# Side-chain swaps in a minibinder against a mycothiol system anti-sigma-R factor

The target was a mycothiol system anti-sigma-R factor from Pseudomonadota, possibly a single domain of the protein.

Target sequence: MKPANKDMSCEDVLKHLFEFLDGELDHAVEGDIEQHLKRCRSCFSRADFERRLKQKLAEAAETEAPPSLRARVRSLITKF

The starting design was a helical minibinder of 88 residues: SSPFTKEDRKELKKIAKEAYKAAGGDEDEQVKIVEKLLDFLEKKKVKNSKKRKRLKNLLNIFANAMANGNYEGMELAILAMMEVLKEN

Predicted complex (target, then binder):
């Protein structure tokens, strides 16, 4: 039923990791993905980056810095 | 833009360490850290407007995470900046 095989490509792993970040994978598939990531450094780095970035963007949308800090940072960034 | 070097990675990690100490604390120190990070990014001479916009967004995410003591958010913003700077 579920593909438990060594033919899983890096793109297959990344596809499942995006689904994992959306909360749709079970733990058995998650374990298979983690094992593959240890073998494929490229997939691991990209998957970890995407997962963490997605999480931080969601957290940033929930809680803002104090207005005073936001204004000071915006002023600095305008010069960039 | 300038290539991303080992020295650049070291400097970003140094700035991140300072930010971890300022996280959830004094706003003046947090602004100083954002200034250091901005100065670093200016030295990379990024001219691509899409890259500059992404770096600006990441600077805002970084500052927001630092103000709220969100260490993971700070780490990811720095890592995201490294990835942007590595792109051709």
């Amino acid at each position: 039923m579920k593909p438990a095989n060594k033919d899983m490509s890096c793109e297959d792993v990344l596809k499942h990791l995006f689904e994992f970040l959306d909360g749709e994978l079970d733990h058995a598939v998650e374990g298979d993905i983690e094992q593959h990531l240890k073998r494929c450094r490229s997939c691991f780095s990209r998957a970890d980056f995407e997962r963490r970035l997605k999480q931080k963007l969601a957290e940033a949308a929930e809680t803002e810095a104090p207005p005073s800090l936001r204004a000071r940072v915006r002023s600095l960034i305008t010069k960039f | 833009s300038s290539p991303f070097t080992k020295e650049d990675r070291k400097e970003l990690k140094k700035i991140a360490k300072e930010a971890y100490k300022a996280a959830g604390g004094d706003e003046d120190e947090q602004v100083k850290i954002v200034e250091k990070l901005l100065d670093f990014l200016e030295k990379k001479k990024v001219k691509n407007s899409k890259k500059r916009k992404r770096l600006k967004n990441l600077l805002n995410i970084f500052a927001n995470a630092m103000a709220n003591g969100n260490y993971e958010g700070m780490e990811l913003a720095i890592l995201a900046m490294m990835e942007v700077l590595k792109e051709n």

The site was largely helical. Toward the target's C-terminus, Leu69, Val73, Leu76, Ile77 and Phe80 offered a hydrophobic surface to binder helices 2 and 3, with Arg72 alongside. The target's Phe49, Leu53 and Leu57 met helices 3 and 4, and a loop around its Thr63 joined the two regions.

All structures and effects described here were computed, and none has been confirmed by experiment. Each variant was made from the best design so far, called the reference, and compared with it.

## Alanine in place of Glu75

Alanine in place of Glu75, in binder helix 4, was predicted to make little difference. The glutamate had no steady partner, while the alanine lay against the target's Leu17 and Leu21. Nearby, the binder's Leu76 and Leu79 reached the target's Leu14 and Leu17, respectively. This added hydrophobic contact brought no clear gain, and the swap was not kept.

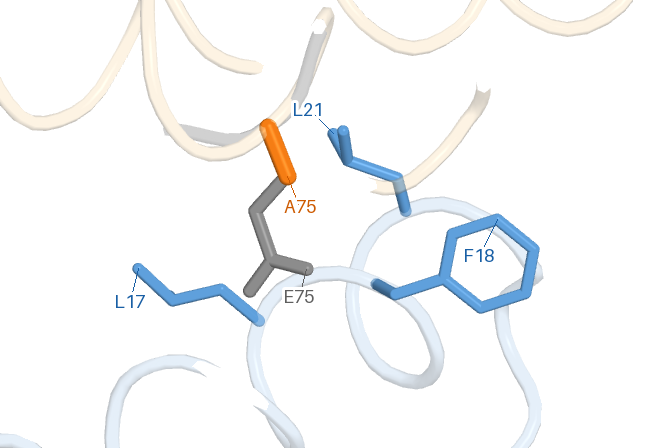
Alanine in place of Glu75 near the target's Leu17, Phe18 and Leu21, with the old side chain gray, the new one orange and target residues blue. Throughout, dashed lines are the polar contacts of just the one model drawn; the discussion ignores those that don't recur across predictions.

## Lysine in place of Arg52

With lysine in place of Arg52 in helix 3, predicted stability stayed about level. The arginine had rested on the target's Phe80 and hydrogen-bonded to its backbone. Lysine kept the packing without the bond, suggesting that the bond counted for little. Arg52 stayed.

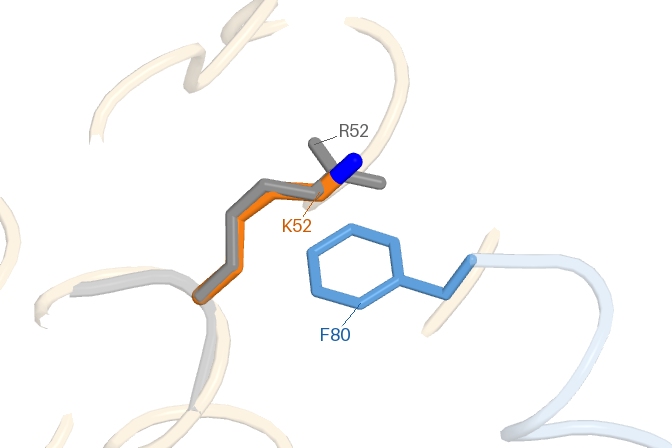
Lysine in place of Arg52 beside the target's Phe80.

## Arginine in place of Glu83

Arginine in place of Glu83, in helix 4, was predicted to stabilize the complex. Both side chains lay against the target's Phe49, but arginine also formed a salt bridge with the target's Glu50. That pairing probably outweighed the cost of bringing a positive charge near the target's Arg46. This variant became the reference.

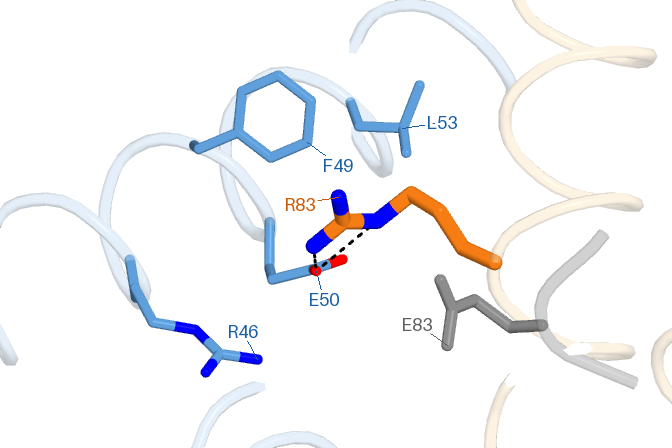
Arginine in place of Glu83 among the target's Arg46, Phe49, Glu50 and Leu53.

## Phenylalanine in place of Asn68

Phenylalanine in place of Asn68, in helix 3, was expected to hurt binding. The asparagine had touched the target's Thr63 and hydrogen-bonded to its backbone. The ring spread along the target loop from Thr63 to Pro66 but could not make that bond. Broader coverage was apparently a poor trade for a polar partner to the backbone, and Asn68 was retained.

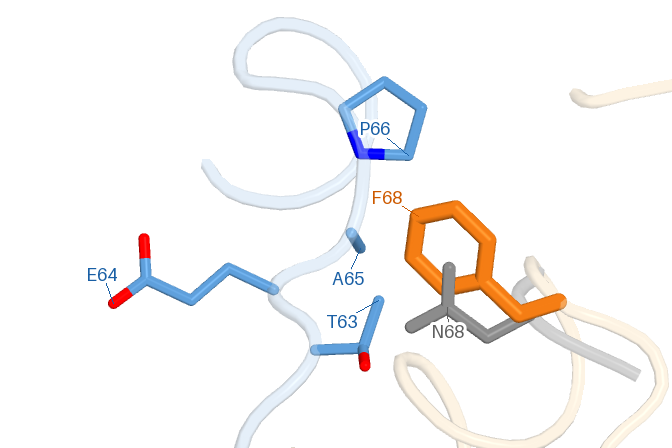
Phenylalanine in place of Asn68 along the target's Thr63, Glu64, Ala65 and Pro66.

## Threonine in place of Ile61 and glutamine in place of Glu87

Threonine in place of Ile61 in helix 3, together with glutamine in place of Glu87 in the binder's tail, was expected to help binding. Ile61 had leaned on the target's Leu57, whereas the smaller threonine only grazed Leu57, Ala60 and Ala61. Glu87 had just brushed the target's Phe18. Glutamine settled against that ring and hydrogen-bonded to the backbone of the target's Leu14 and Lys15, as its amide can donate bonds that a carboxylate cannot.

The binder's unchanged Arg54 also gained a hydrogen bond to the Phe18 backbone and a salt bridge with the target's Glu24. Neither swap was tested alone, so the credit belonged to the pair, and both entered the reference.

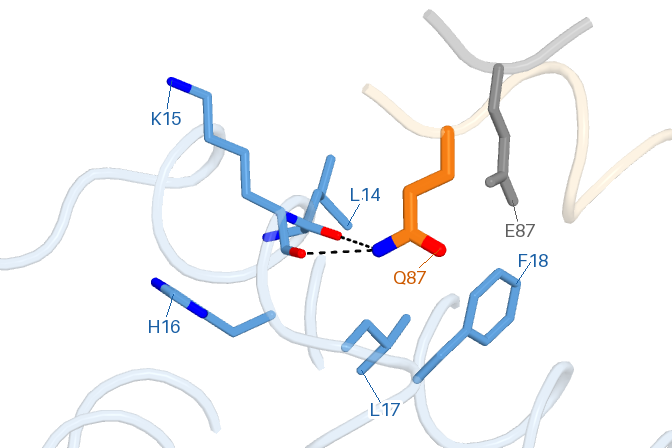
Glutamine in place of Glu87 beside the target's stretch from Leu14 to Phe18.

## Tyrosine in place of Arg54

Tyrosine in place of Arg54, in helix 3, was predicted to destabilize the complex. It preserved contact with the target's Phe18 but gave up arginine's backbone hydrogen bond there and its salt bridges with the target's Asp22 and Glu24. The binder's Gln87 also lost its bond to the target's Lys15. A neutral ring seemed a poor match for this acidic patch, and the swap was dropped.

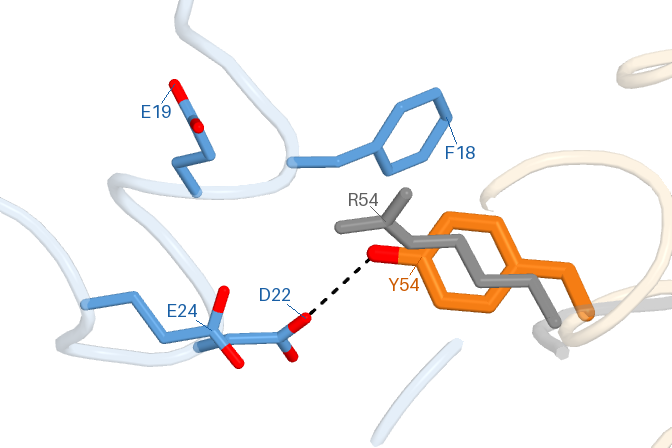
Tyrosine in place of Arg54 near the target's Phe18, Glu19, Asp22 and Glu24.

## Lysine in place of Arg52 on the updated reference

Tried again, lysine in place of Arg52 left predicted binding essentially unchanged. This time both side chains simply rested on the target's Phe80. Elsewhere, hydrogen bonds from the binder's Arg54 and Lys56 to the backbone of the target's Phe18 and Phe80 disappeared at no evident cost. The reference stood.

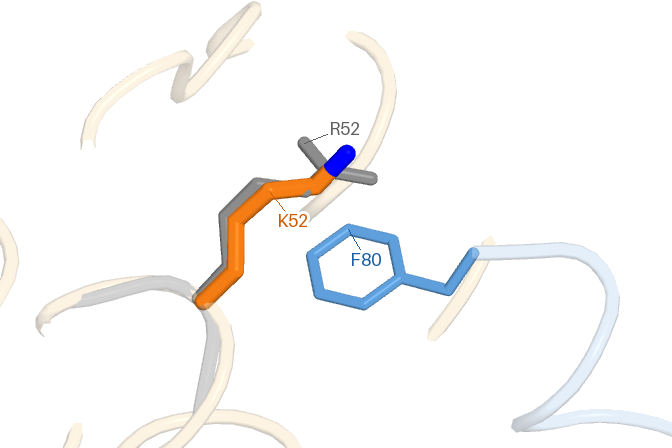
Lysine in place of Arg52 next to the target's Phe80.

## Glutamate in place of Gln30

No appreciable effect was predicted for glutamate in place of Gln30, in helix 2. Either residue only skimmed the target's Leu69, and the added charge found no partner. Gln30 remained.

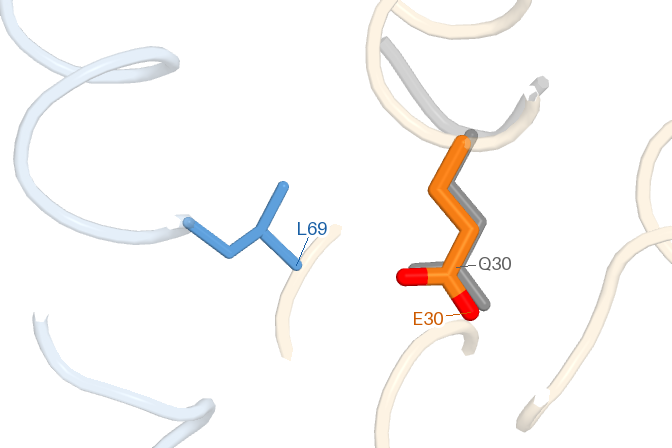
Glutamate in place of Gln30 near the target's Leu69.

## Lysine in place of Asn64

The predicted complex was stabilized by lysine in place of Asn64, in helix 3. In the reference, the asparagine had only faint contact with the target's Ala61, Thr63, Ala65 and Arg70. Lysine lay against Ala61, hydrogen-bonded to its backbone and formed a salt bridge with the target's Glu64. Its length and charge plausibly let it engage both backbone and acid, and the variant became the reference.

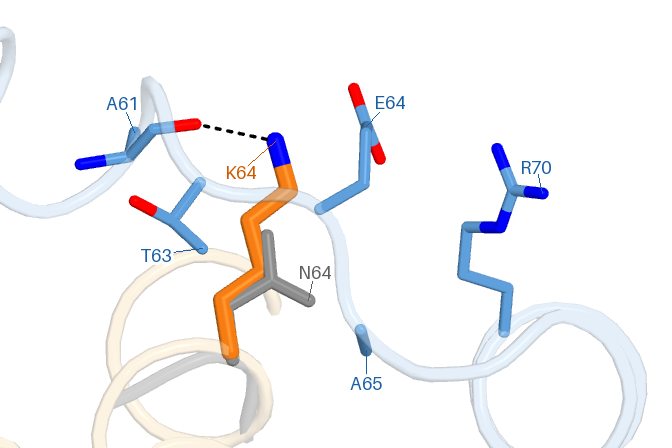
Lysine in place of Asn64 among the target's Ala61, Thr63, Glu64, Ala65 and Arg70.

## Leucine in place of Val31 and isoleucine in place of Ala80

Combining leucine in place of Val31 in helix 2 with isoleucine in place of Ala80 in helix 4 was expected to hurt binding. Leucine extended valine's contact with the target's Arg72 to Val73 and Leu76, while isoleucine added the target's Leu57 to alanine's contact with Leu53.

Packing around them shifted. The binder's Thr61 and Leu79 gained contact with Leu57 and Leu53, respectively, while its Leu58 and Leu76 lost those same partners. The extra bulk may have disturbed a close fit, though neither swap could be singled out. Both were discarded.

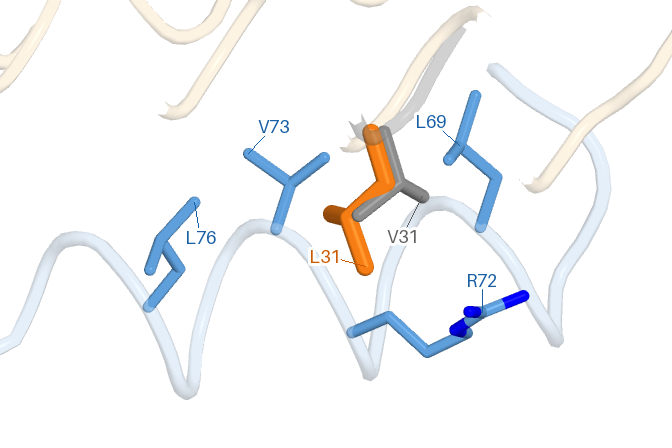
Leucine in place of Val31 beside the target's Leu69, Arg72, Val73 and Leu76.

## Isoleucine in place of Leu38

Isoleucine in place of Leu38, in helix 2, was predicted to be neutral. It maintained contact with the target's Leu76 and Phe80 and also reached Ile77. Either isomer seemed to suit this hydrophobic surface, and leucine stayed.

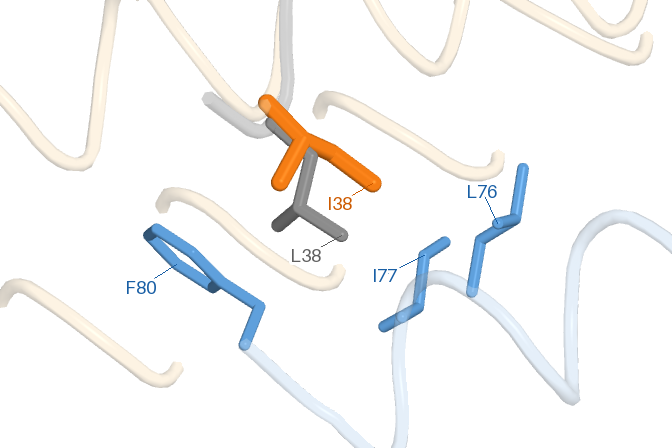
Isoleucine in place of Leu38 against the target's Leu76, Ile77 and Phe80.

## Glutamine in place of Ala77

Glutamine in place of Ala77, in helix 4, was predicted to destabilize the complex severely. The alanine had scarcely reached the target's Leu57, whereas glutamine pressed against it. The binder's Ala80 also met Leu57, but its Leu58 lost that contact, and its Arg54 lost the salt bridge to the target's Glu24. A longer, polar side chain probably fitted badly in this hydrophobic space and displaced its neighbours. Ala77 was retained.

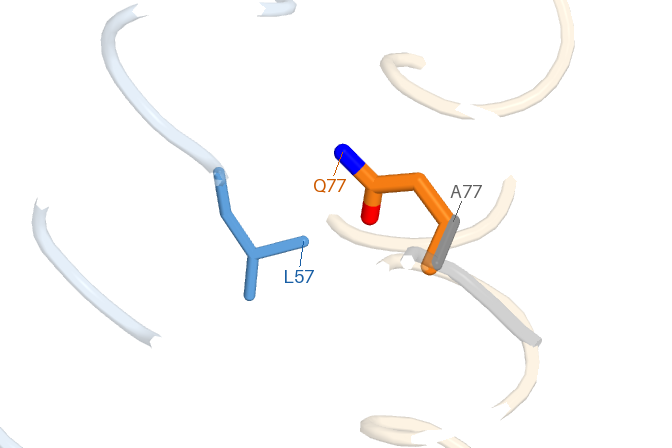
Glutamine in place of Ala77 beside the target's Leu57.

## Aspartate in place of Glu42

Predicted stability hardly moved with aspartate in place of Glu42, in helix 2. The shorter acid still touched the target's Phe80, although the binder's Lys56 lost its hydrogen bond to that residue's backbone. The swap was not adopted.

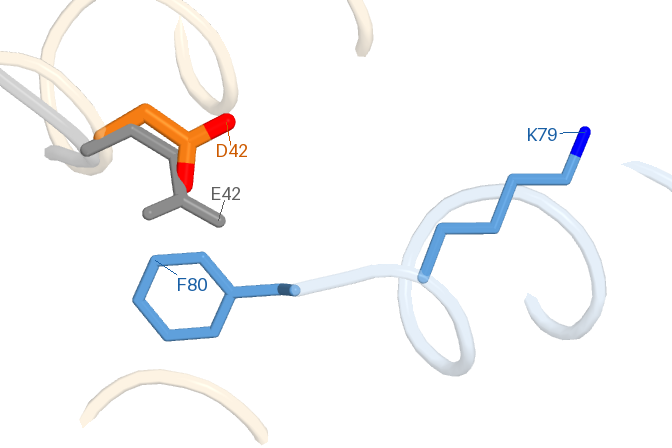
Aspartate in place of Glu42 near the target's Lys79 and Phe80.

## Isoleucine in place of Leu38 and alanine in place of Gly69

Pairing isoleucine in place of Leu38 with alanine in place of Gly69 was expected neither to help nor to hurt. Isoleucine again added the target's Ile77 to its contacts, and position 69, in a binder loop, had no steady target partner either way. The salt bridge from the binder's Arg54 to the target's Glu24 vanished, suggesting that it was not essential by itself. Neither swap was kept.

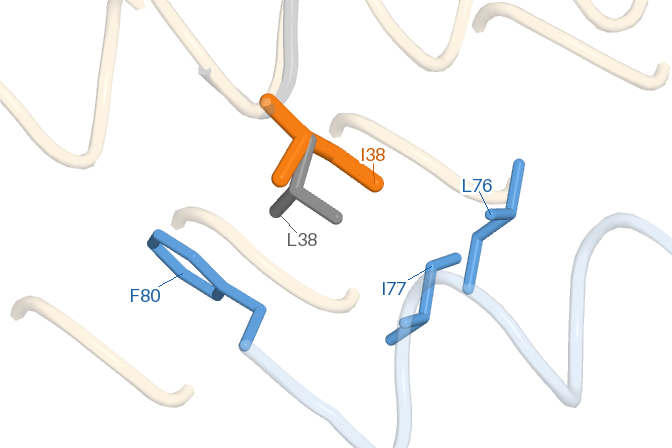
Isoleucine in place of Leu38 with the target's Leu76, Ile77 and Phe80.

## Alanine in place of Asn60

Alanine in place of Asn60, in helix 3, had little predicted effect. The asparagine had grazed the target's Val73 and Ile77, and alanine grazed only Ile77, so there was probably little to lose. The reference was unchanged.

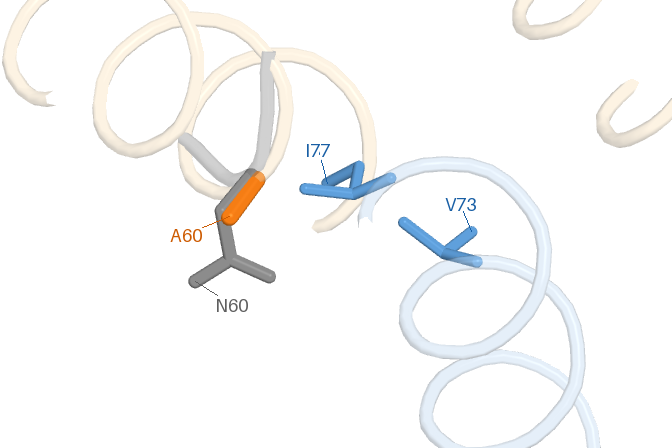
Alanine in place of Asn60 near the target's Val73 and Ile77.

## Methionine in place of Val34

For methionine in place of Val34, in helix 2, predicted binding was much the same. Valine had met the target's Val73 and Leu76, while methionine met only Val73. The contacts did not explain why this loss was tolerated. Val34 stayed.

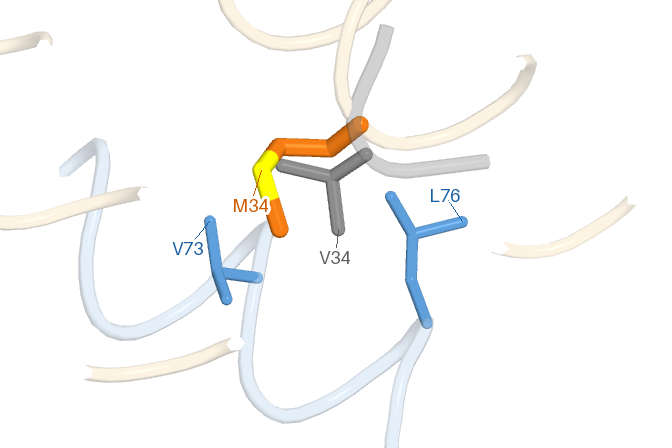
Methionine in place of Val34 beside the target's Val73 and Leu76.

## Leucine in place of Ser2

Leucine in place of Ser2 left the predicted stability about where it was. Neither residue at this N-terminal loop position made steady contact with the target, and the swap was set aside.

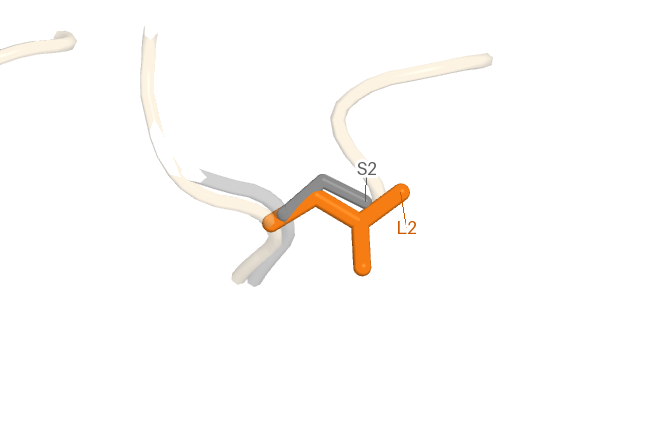
Leucine in place of Ser2, with no target residue close enough to be drawn.

## The resulting design

The best design carried threonine in place of Ile61, lysine in place of Asn64, arginine in place of Glu83 and glutamine in place of Glu87. It was predicted to form a far more stable complex than the starting design, and its interface was modelled with confidence.

Final sequence: SSPFTKEDRKELKKIAKEAYKAAGGDEDEQVKIVEKLLDFLEKKKVKNSKKRKRLKNLLNTFAKAMANGNYEGMELAILAMMRVLKQN

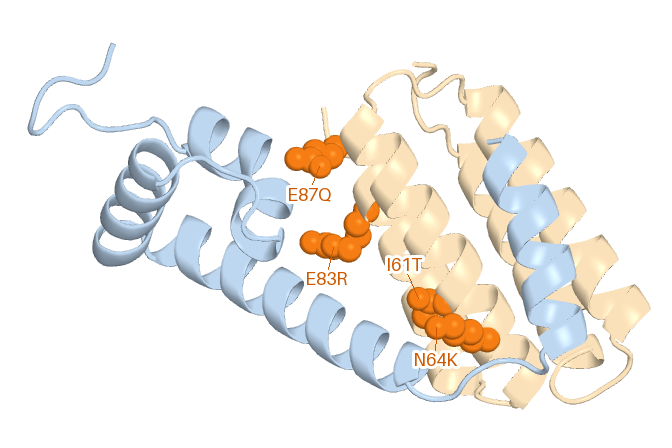
The whole final complex, with the target pale blue, the binder pale orange and side chains that differ from the start as orange spheres.

## What this target wants from a binder

The predictions favored a hydrophobic core bordered by well-matched polar groups. The binder's Val34, Leu38, Leu41, Leu55, Leu59 and Ala63 covered the target's Val73, Leu76, Ile77 and Phe80, and conservative swaps at 34 and 38 were tolerated without gain. The binder's Leu58, Leu76 and Ala80 met the target's Leu53 and Leu57. Its Glu27 and Asp28 paired with the target's Arg72, though neither was varied.

Around that core, the predictions favored positive side chains facing the target's acids: Arg54 toward Asp22 and Glu24, Lys64 toward Glu64, and Arg83 toward Glu50. They also favored amides that could bond to target backbone, namely the binder's Asn68 and, tested only together with Thr61, Gln87.

Above all, the predictions argued for keeping binder position 77 small and nonpolar, as alanine. They also argued against replacing the polar groups at 54 and 68 with aromatic rings, and against enlarging 31 and 80 together. Touching more of the target was not enough, since the predicted gains came with new salt bridges and backbone hydrogen bonds.